User: The target is a DsrE/DsrF-like family protein from Candidatus Izimaplasma, possibly one domain of it, and the binder is a nanobody.

Target sequence: MKKLLVVWKSENEIDISKFIVPFTYNSKAQNWFSGVEVLIWGGSQVVITETPKYQEYVKTFIHNEIPVYACKMCADDTGSTEMLESLGVNVMYTGVYLAEKLNSSDWEVLTI

Starting nanobody: EVQLVESGGGLVQAGGSLRLSCVASGITFNNDLHAWYRQPPGNERDWVATILGDYSNEADSVKGRFTVSRDNAKNTLYLQMNSLEPEDTATYYCWDDEDDIWGQGTLVTVSS

This is the structural model for those sequences.
Amino acid sequence: MKKLLVVWKSENEIDISKFIVPFTYNSKAQNWFSGVEVLIWGGSQVVITETPKYQEYVKTFIHNEIPVYACKMCADDTGSTEMLESLGVNVMYTGVYLAEKLNSSDWEVLTI
Amino acid sequence: EVQLVESGGGLVQAGGSLRLSCVASGITFNNDLHAWYRQPPGNERDWVATILGDYSNEADSVKGRFTVSRDNAKNTLYLQMNSLEPEDTATYYCWDDEDDIWGQGTLVTVSS
């Protein structure tokens, strides 16, 4: 059974609350995948740092054993590193990480 | 006017049970993401349980003892708490993601 990486880039409320969050949560909670991880990439970092309920969504993922990562270059450029780390997000250089998932037969990568 | 009102808290002996209710007004609970949190005296707010649709997950410290459920006909979210321990003493809050609102909290005190 494959693992899922959700690349969360969307800043759109409907994409986030009606697609990213429910699909990511259910993929883990219902064992649709053997593992679920989230990568925050791009403009989503800004809206997460500005929006308390998106911060709660991130904490919800982590509480449900869904690791959350964020691109360090993007986070440093937007000044969001400390906030993301305070939520429990692993802020790191993510290019190799994403490339490995995209090339892996063990992972499905979904970007929204 | 949108409100969440928690009730059902109180003083209970260790090993006892309580059922907390969270009643919504001004909104209708749906199959979206809802959660219970708790804040022990003098500590940070901790995640307790999450429900999305019919699928739920509970924190490891309460798994097997606490069950979250929702009754859409009564517009109510429930937390059934069994085998209560003194460490479960806290103010319990419900959360709704759609409107990003919290209830006022209901105090649960578990005596040894």

What is the site like?

Expert: It is mostly helical. One stretch of the target supplies K18, V21, P22, Y25, N26, A29 and Q30. Another supplies P52, K53, E56, Y57, T60, H63 and N64, followed by E65 in a loop. Numbering is sequential along each chain, with no antibody scheme. All structures and binding effects here are computed, and none has been tested experimentally.

User: In the binder's CDR2, N57 makes a backbone hydrogen bond with target Y25, and both packs against and hydrogen-bonds to target N64. Explain what N57G does to binding.

Expert: It is predicted to impair binding, so the starting design remains the running best. The candidate has no reliable pose. Glycine removes the amide side chain and loosens the backbone, and either could be costly.

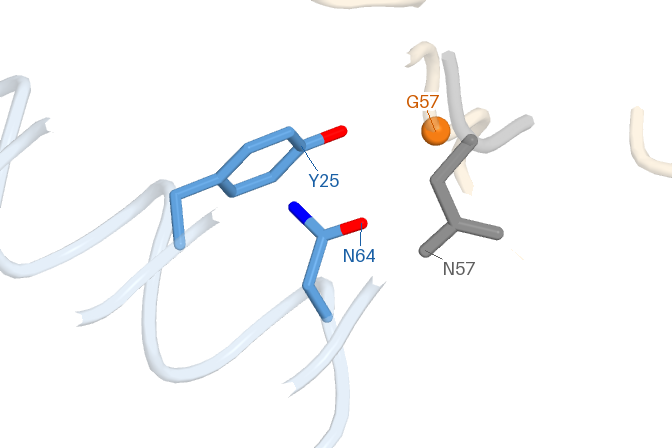
N57G beside target Y25 and N64, with the old side chain in gray, the new in orange and target residues in blue. The close-ups each come from a single predicted structure, whose polar contacts are dashed; the text counts only contacts that most of the models share.

User: In CDR3, D97 hydrogen-bonds to and rests on target Y57, while D100 lies against target K53. Tag D97S+D100L as better, worse or a tie.

Expert: Worse, by prediction, and its placement is uncertain. Removing two acidic groups near a target lysine may be unfavorable, but this candidate cannot separate the two mutations.

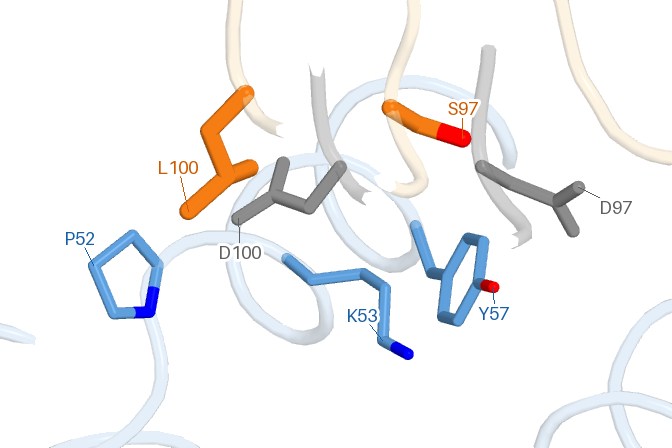
D97S+D100L with target P52, K53 and Y57.

User: L33 in CDR1 packs against target Y57. Estimate whether L33S improves, impairs or maintains binding.

Expert: It likely impairs binding, according to the prediction. No dependable pose emerges, but a small polar serine would plausibly cover the target's aromatic ring less well than leucine does.

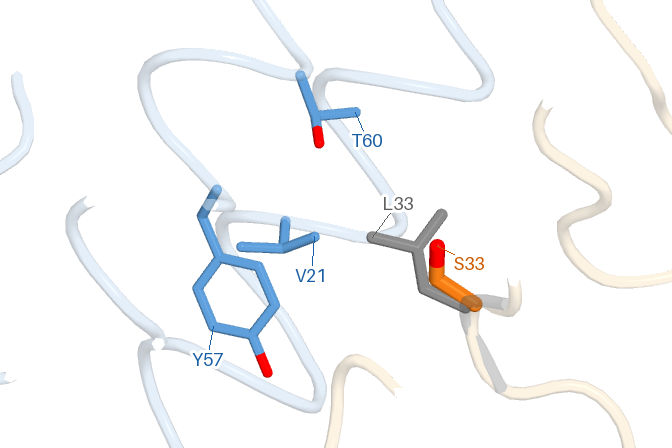
L33S laid onto the earlier design's pose, with target V21, Y57 and T60.

User: Y55 in CDR2 touches target Q30 and hydrogen-bonds to it. In which direction does Y55I push binding?

Expert: Sharply upward in the prediction, making this the running best. I55 gives up the hydrogen bond to target Q30, but packs against Y25, A29 and Q30 and makes a backbone hydrogen bond with Y25. A compact, branched hydrophobic residue probably nestles closer to this helix than tyrosine can.

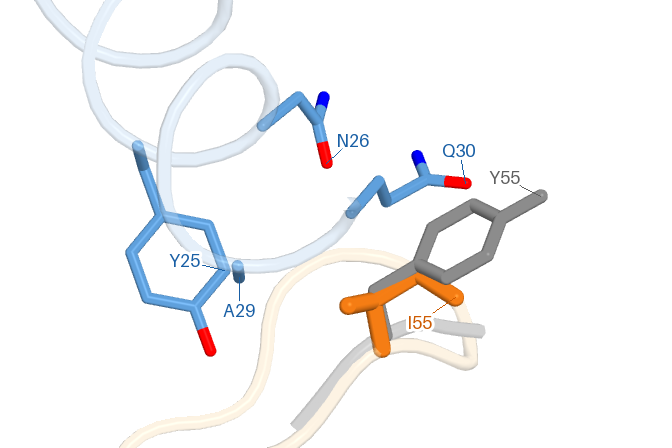
Y55I with target Y25, N26, A29 and Q30.

User: F29 in CDR1 has no consistent contact with the target. What happens to binding if we go with F29L?

Expert: Predicted binding improves, and F29L joins Y55I in the running best. L29 makes no consistent contact either, and binder D32 loses its salt bridge to target K18. The contacts do not explain the gain, though a change in how CDR1 settles is possible.

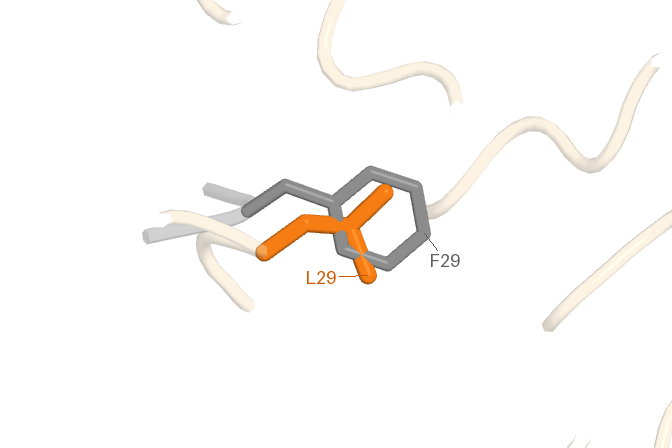
F29L, with no target residue close enough to draw.

User: N31, in the same loop, also lacks a stable target contact. Explain what N31D does.

Expert: It impairs predicted binding and is not kept. D31 adds a negative charge without finding a partner on the target, so the contacts leave the cause open.

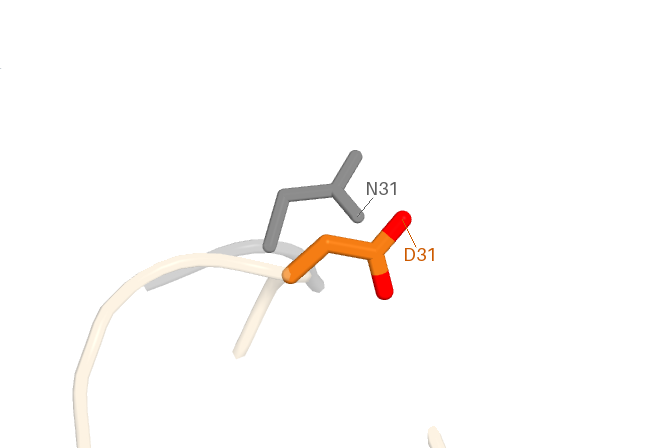
N31D, with no target residue within drawing distance.

User: Back to binder L33, which lies against target Y57. Tag L33Y as better, worse or a tie.

Expert: Worse, by a large predicted margin, with no trustworthy pose. Since serine also does poorly, the position seems to suit a medium-sized hydrophobic side chain, and tyrosine may be too bulky.

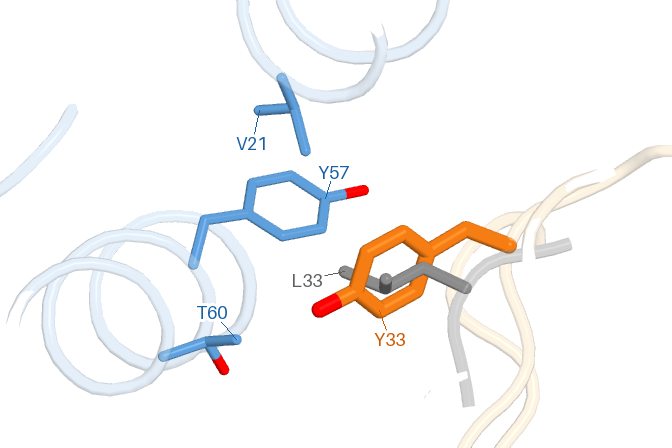
L33Y with target V21, Y57 and T60.

User: Binder D32 now only grazes target K18. Estimate whether D32E improves, impairs or maintains binding.

Expert: It likely impairs it, and the predicted loss is large. The longer glutamate does form a salt bridge with target K18, so the contacts do not account for the result. An exposed ion pair may gain too little to repay displacing water and restraining two flexible side chains.

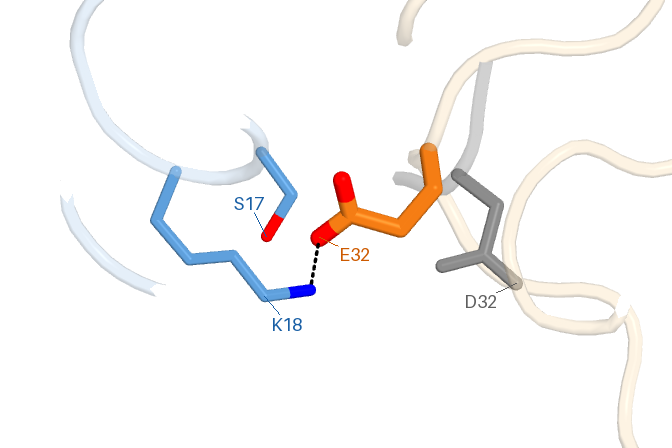
D32E with target S17 and K18.

User: L52 in CDR2 sits against target P22 and Y25. In which direction does L52F push binding?

Expert: Steeply downward in the prediction. The candidate cannot be placed with confidence. Phenylalanine is also hydrophobic, so the likely problem is shape: its larger, rigid ring may fit this patch less well.

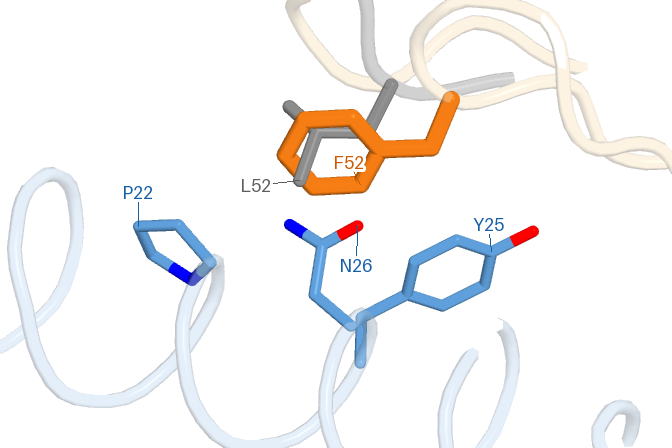
L52F with target P22, Y25 and N26.

User: S56 in CDR2 just brushes target Y25. What happens if we go with S56Y?

Expert: Predicted binding gets much weaker. Y56 still hardly reaches target Y25, while its binder neighbor I55 loses its packing against target Y25 and A29. The added bulk appears to disturb useful contacts without supplying its own.

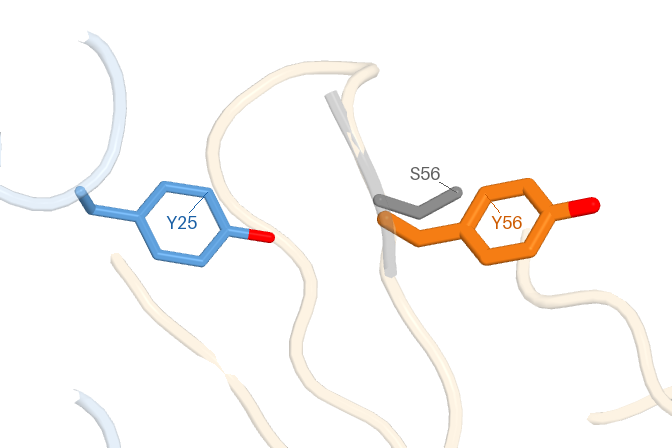
S56Y with target Y25.

User: Binder D97 now has a backbone hydrogen bond with target K53, besides its hydrogen bond and packing with Y57. Explain what D97L does.

Expert: It greatly impairs modeled binding. L97 packs against target Y57 and makes a backbone hydrogen bond with it, but the link to K53 disappears. In CDR2, T50 loses hydrogen bonds to target Y25 and N64, and L52 leaves target P22. Aspartate's polar contacts may therefore help seat the whole nanobody.

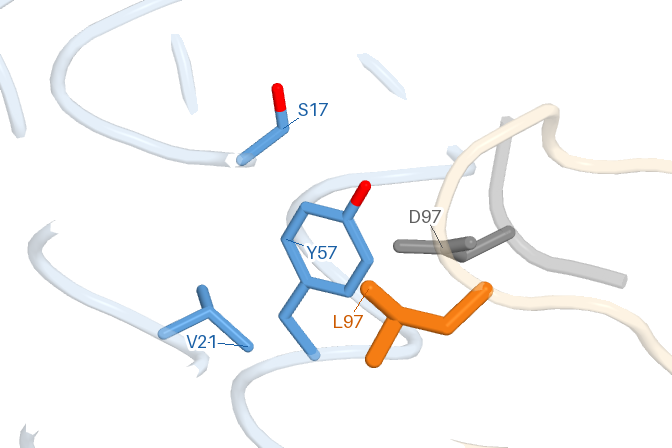
D97L with target S17, V21 and Y57.

User: Binder D32 skims target K18, and binder L52 covers target P22 and Y25. Tag D32Y+L52F as better, worse or a tie.

Expert: Far worse in the prediction, with no reliable pose to inspect. L52F alone already causes a large drop, so this says little about tyrosine at position 32.

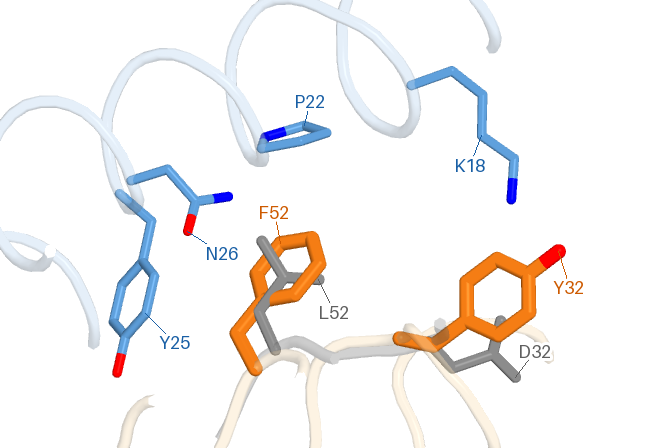
D32Y+L52F with target K18, P22, Y25 and N26.

User: W95 in CDR3 lies across target E56 and Y57. Estimate whether W95Y improves, impairs or maintains binding.

Expert: It likely impairs it severely, judging by the prediction, and the pose is unresolved. Tyrosine remains aromatic, but its single ring probably cannot replace the broad surface that tryptophan lays over two target residues.

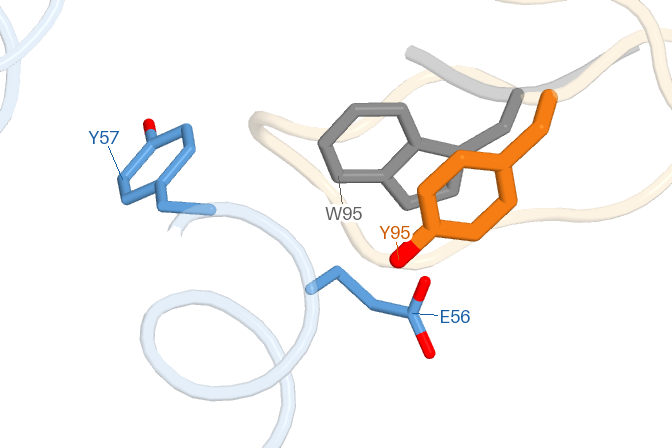
W95Y with target E56 and Y57.

User: Binder D32 has only a marginal contact with target K18, and binder N57 hydrogen-bonds to target N64. In which direction does D32W+N57I push binding?

Expert: Far downward, as modeled. W32 reaches target P22, but the pose shifts, I57 has no lasting contact, and binder T50 also loses its hydrogen bond to target N64. Losing both polar links to N64 may matter, although neither mutation can be blamed individually.

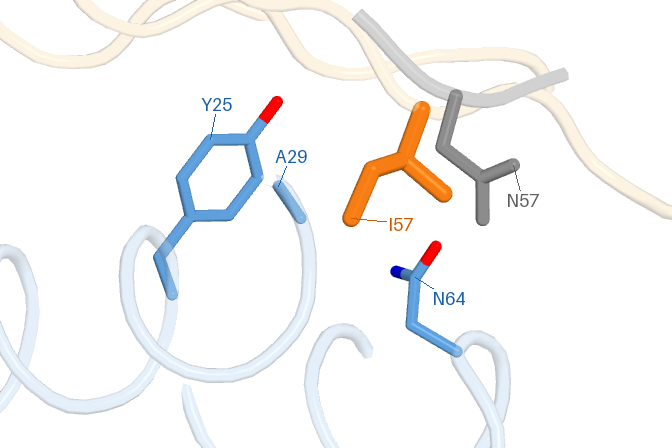
N57I with target Y25, A29 and N64.

User: Binder D32 still only grazes target K18, and D99 in CDR3 has no regular target partner. What happens if we go with D32N+D99E?

Expert: Predicted binding improves, and both join Y55I+F29L in the running best. N32 still just grazes target K18, E99 finds no regular partner, and binder T50 loses its backbone hydrogen bond to target Y25. One mutation removes a charge at similar size and the other lengthens an acidic side chain, but the contacts explain no gain, and neither earns the credit alone.

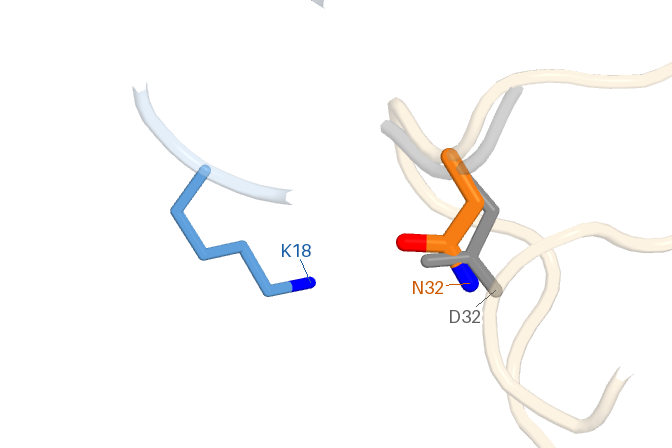
D32N with target K18.

User: Binder I55 packs against target Y25, A29 and Q30, with a backbone hydrogen bond to Y25. Binder D97 hydrogen-bonds to target K53 and Y57. Explain what I55P+D97N does.

Expert: It is predicted to impair binding greatly, and no convincing pose emerges. Proline restricts the backbone and removes its amide hydrogen, while asparagine removes a charge near target K53. Either or both could be responsible.

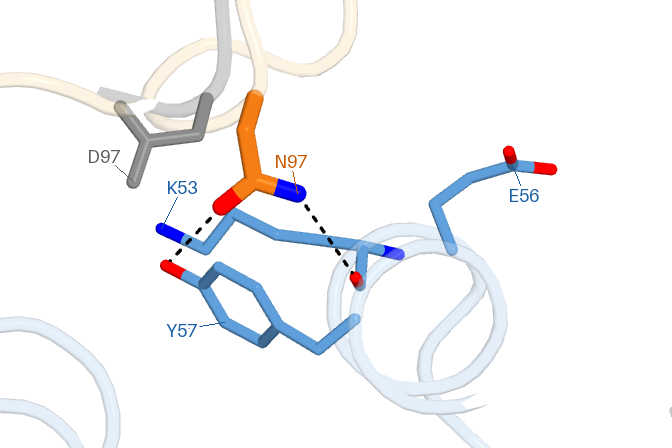
D97N with target K53, E56 and Y57.

User: Binder L52 rests on target P22 and Y25, and binder I55 on target Y25, A29 and Q30. Tag L52F+I55Y as better, worse or a tie.

Expert: Worse, with a large predicted drop. F52 contacts target V21, P22 and Y25. The restored Y55 touches target A29 and Q30 and hydrogen-bonds to Q30, but loses hold of Y25. Elsewhere, binder W95 gains contact with target K53, binder D60 moves clear of the like-charged target E65, and binder T50 loses its bond to target N64. The apparent gains seem not to compensate, which fits the separate comparisons favoring leucine at 52 and isoleucine at 55.

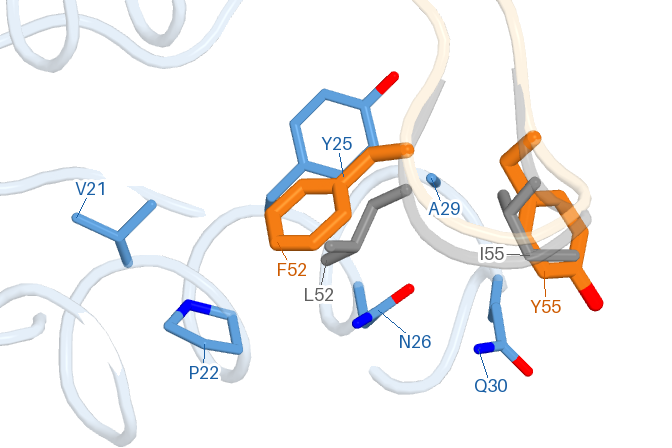
L52F+I55Y with target V21, P22, Y25, N26, A29 and Q30.

User: D100 in CDR3 leans on target K53. Estimate whether D100V improves, impairs or maintains binding.

Expert: It likely impairs it, by a wide computed margin. V100 has no stable target contact, and the binder's framework W102 comes away from target E56. An acidic side chain probably suits the lysine's surroundings better than a hydrophobic one, consistent with the earlier candidate containing D100L.

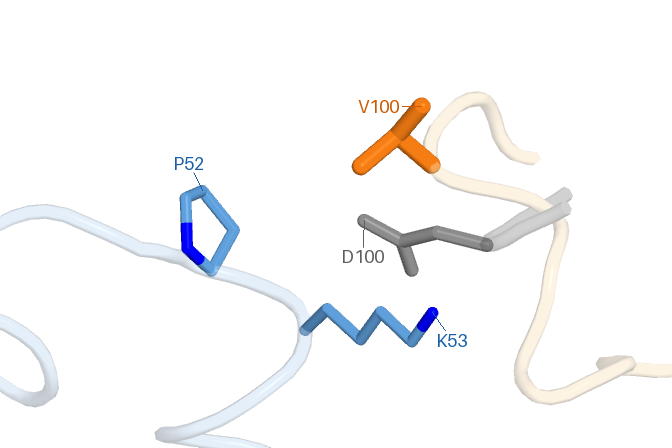
D100V with target P52 and K53.

User: T50 in CDR2 packs against target Y25 and hydrogen-bonds to target N64. What happens if we go with T50P?

Expert: Modeled binding gets much weaker. P50 touches target Y25 and T60 but makes no hydrogen bond to N64, and binder I55 loses contact with target A29. Proline lacks threonine's hydroxyl and may also distort the backbone leading into the loop.

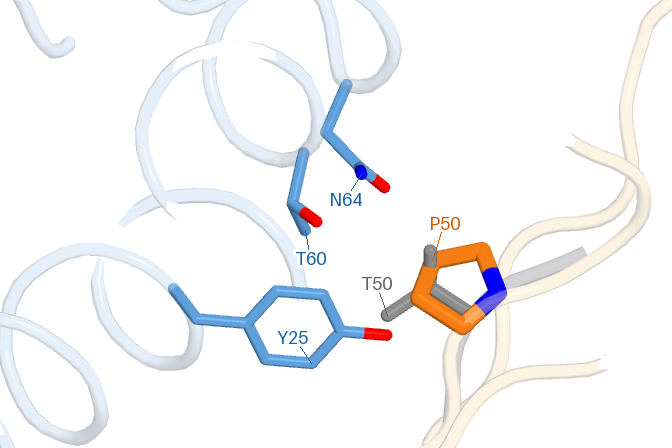
T50P with target Y25, T60 and N64.

User: Which design is best overall?

Expert: The one carrying F29L+D32N+Y55I+D99E. It is predicted to bind far better than the start, with moderate confidence in the modeled interface.

Final sequence: EVQLVESGGGLVQAGGSLRLSCVASGITLNNNLHAWYRQPPGNERDWVATILGDISNEADSVKGRFTVSRDNAKNTLYLQMNSLEPEDTATYYCWDDEEDIWGQGTLVTVSS

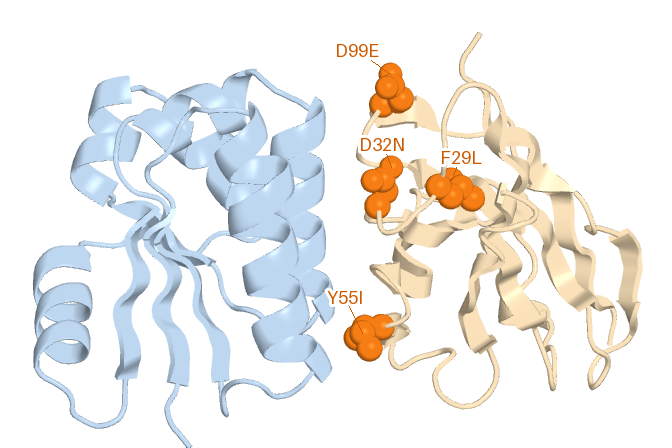
The whole final complex, with the target in pale blue, the binder in pale orange and side chains that differ from the start as orange spheres.

User: What does this target want from a binder?

Expert: The predictions favor compact aliphatic side chains against the target helix bearing P22, Y25 and A29: leucine at binder position 52 and isoleucine at 55, the source of the clearest gain. Beside them, they favor the binder's small polar T50 and N57, both hydrogen-bonding to target N64.

Around target K53, E56 and Y57, they favor a broad tryptophan at binder position 95 and aspartates at 97 and 100. Binder L33, which ends up against target T60, is preferred over serine or tyrosine. The binder's framework adds Y37 and W102 against target E56, and W47 against target H63 and N64, while binder E98 forms a salt bridge with target K18. No candidate varies those four positions.

The predictions disfavor aromatic bulk at binder positions 33, 52, 55 and 56, proline at 50, glycine at 57, and hydrophobic replacements at 97 and 100. An added salt bridge is no guarantee, as D32E shows. Positions with little or no target contact also deserve attention, since F29L and the pair D32N+D99E improve predicted binding while N31D weakens it.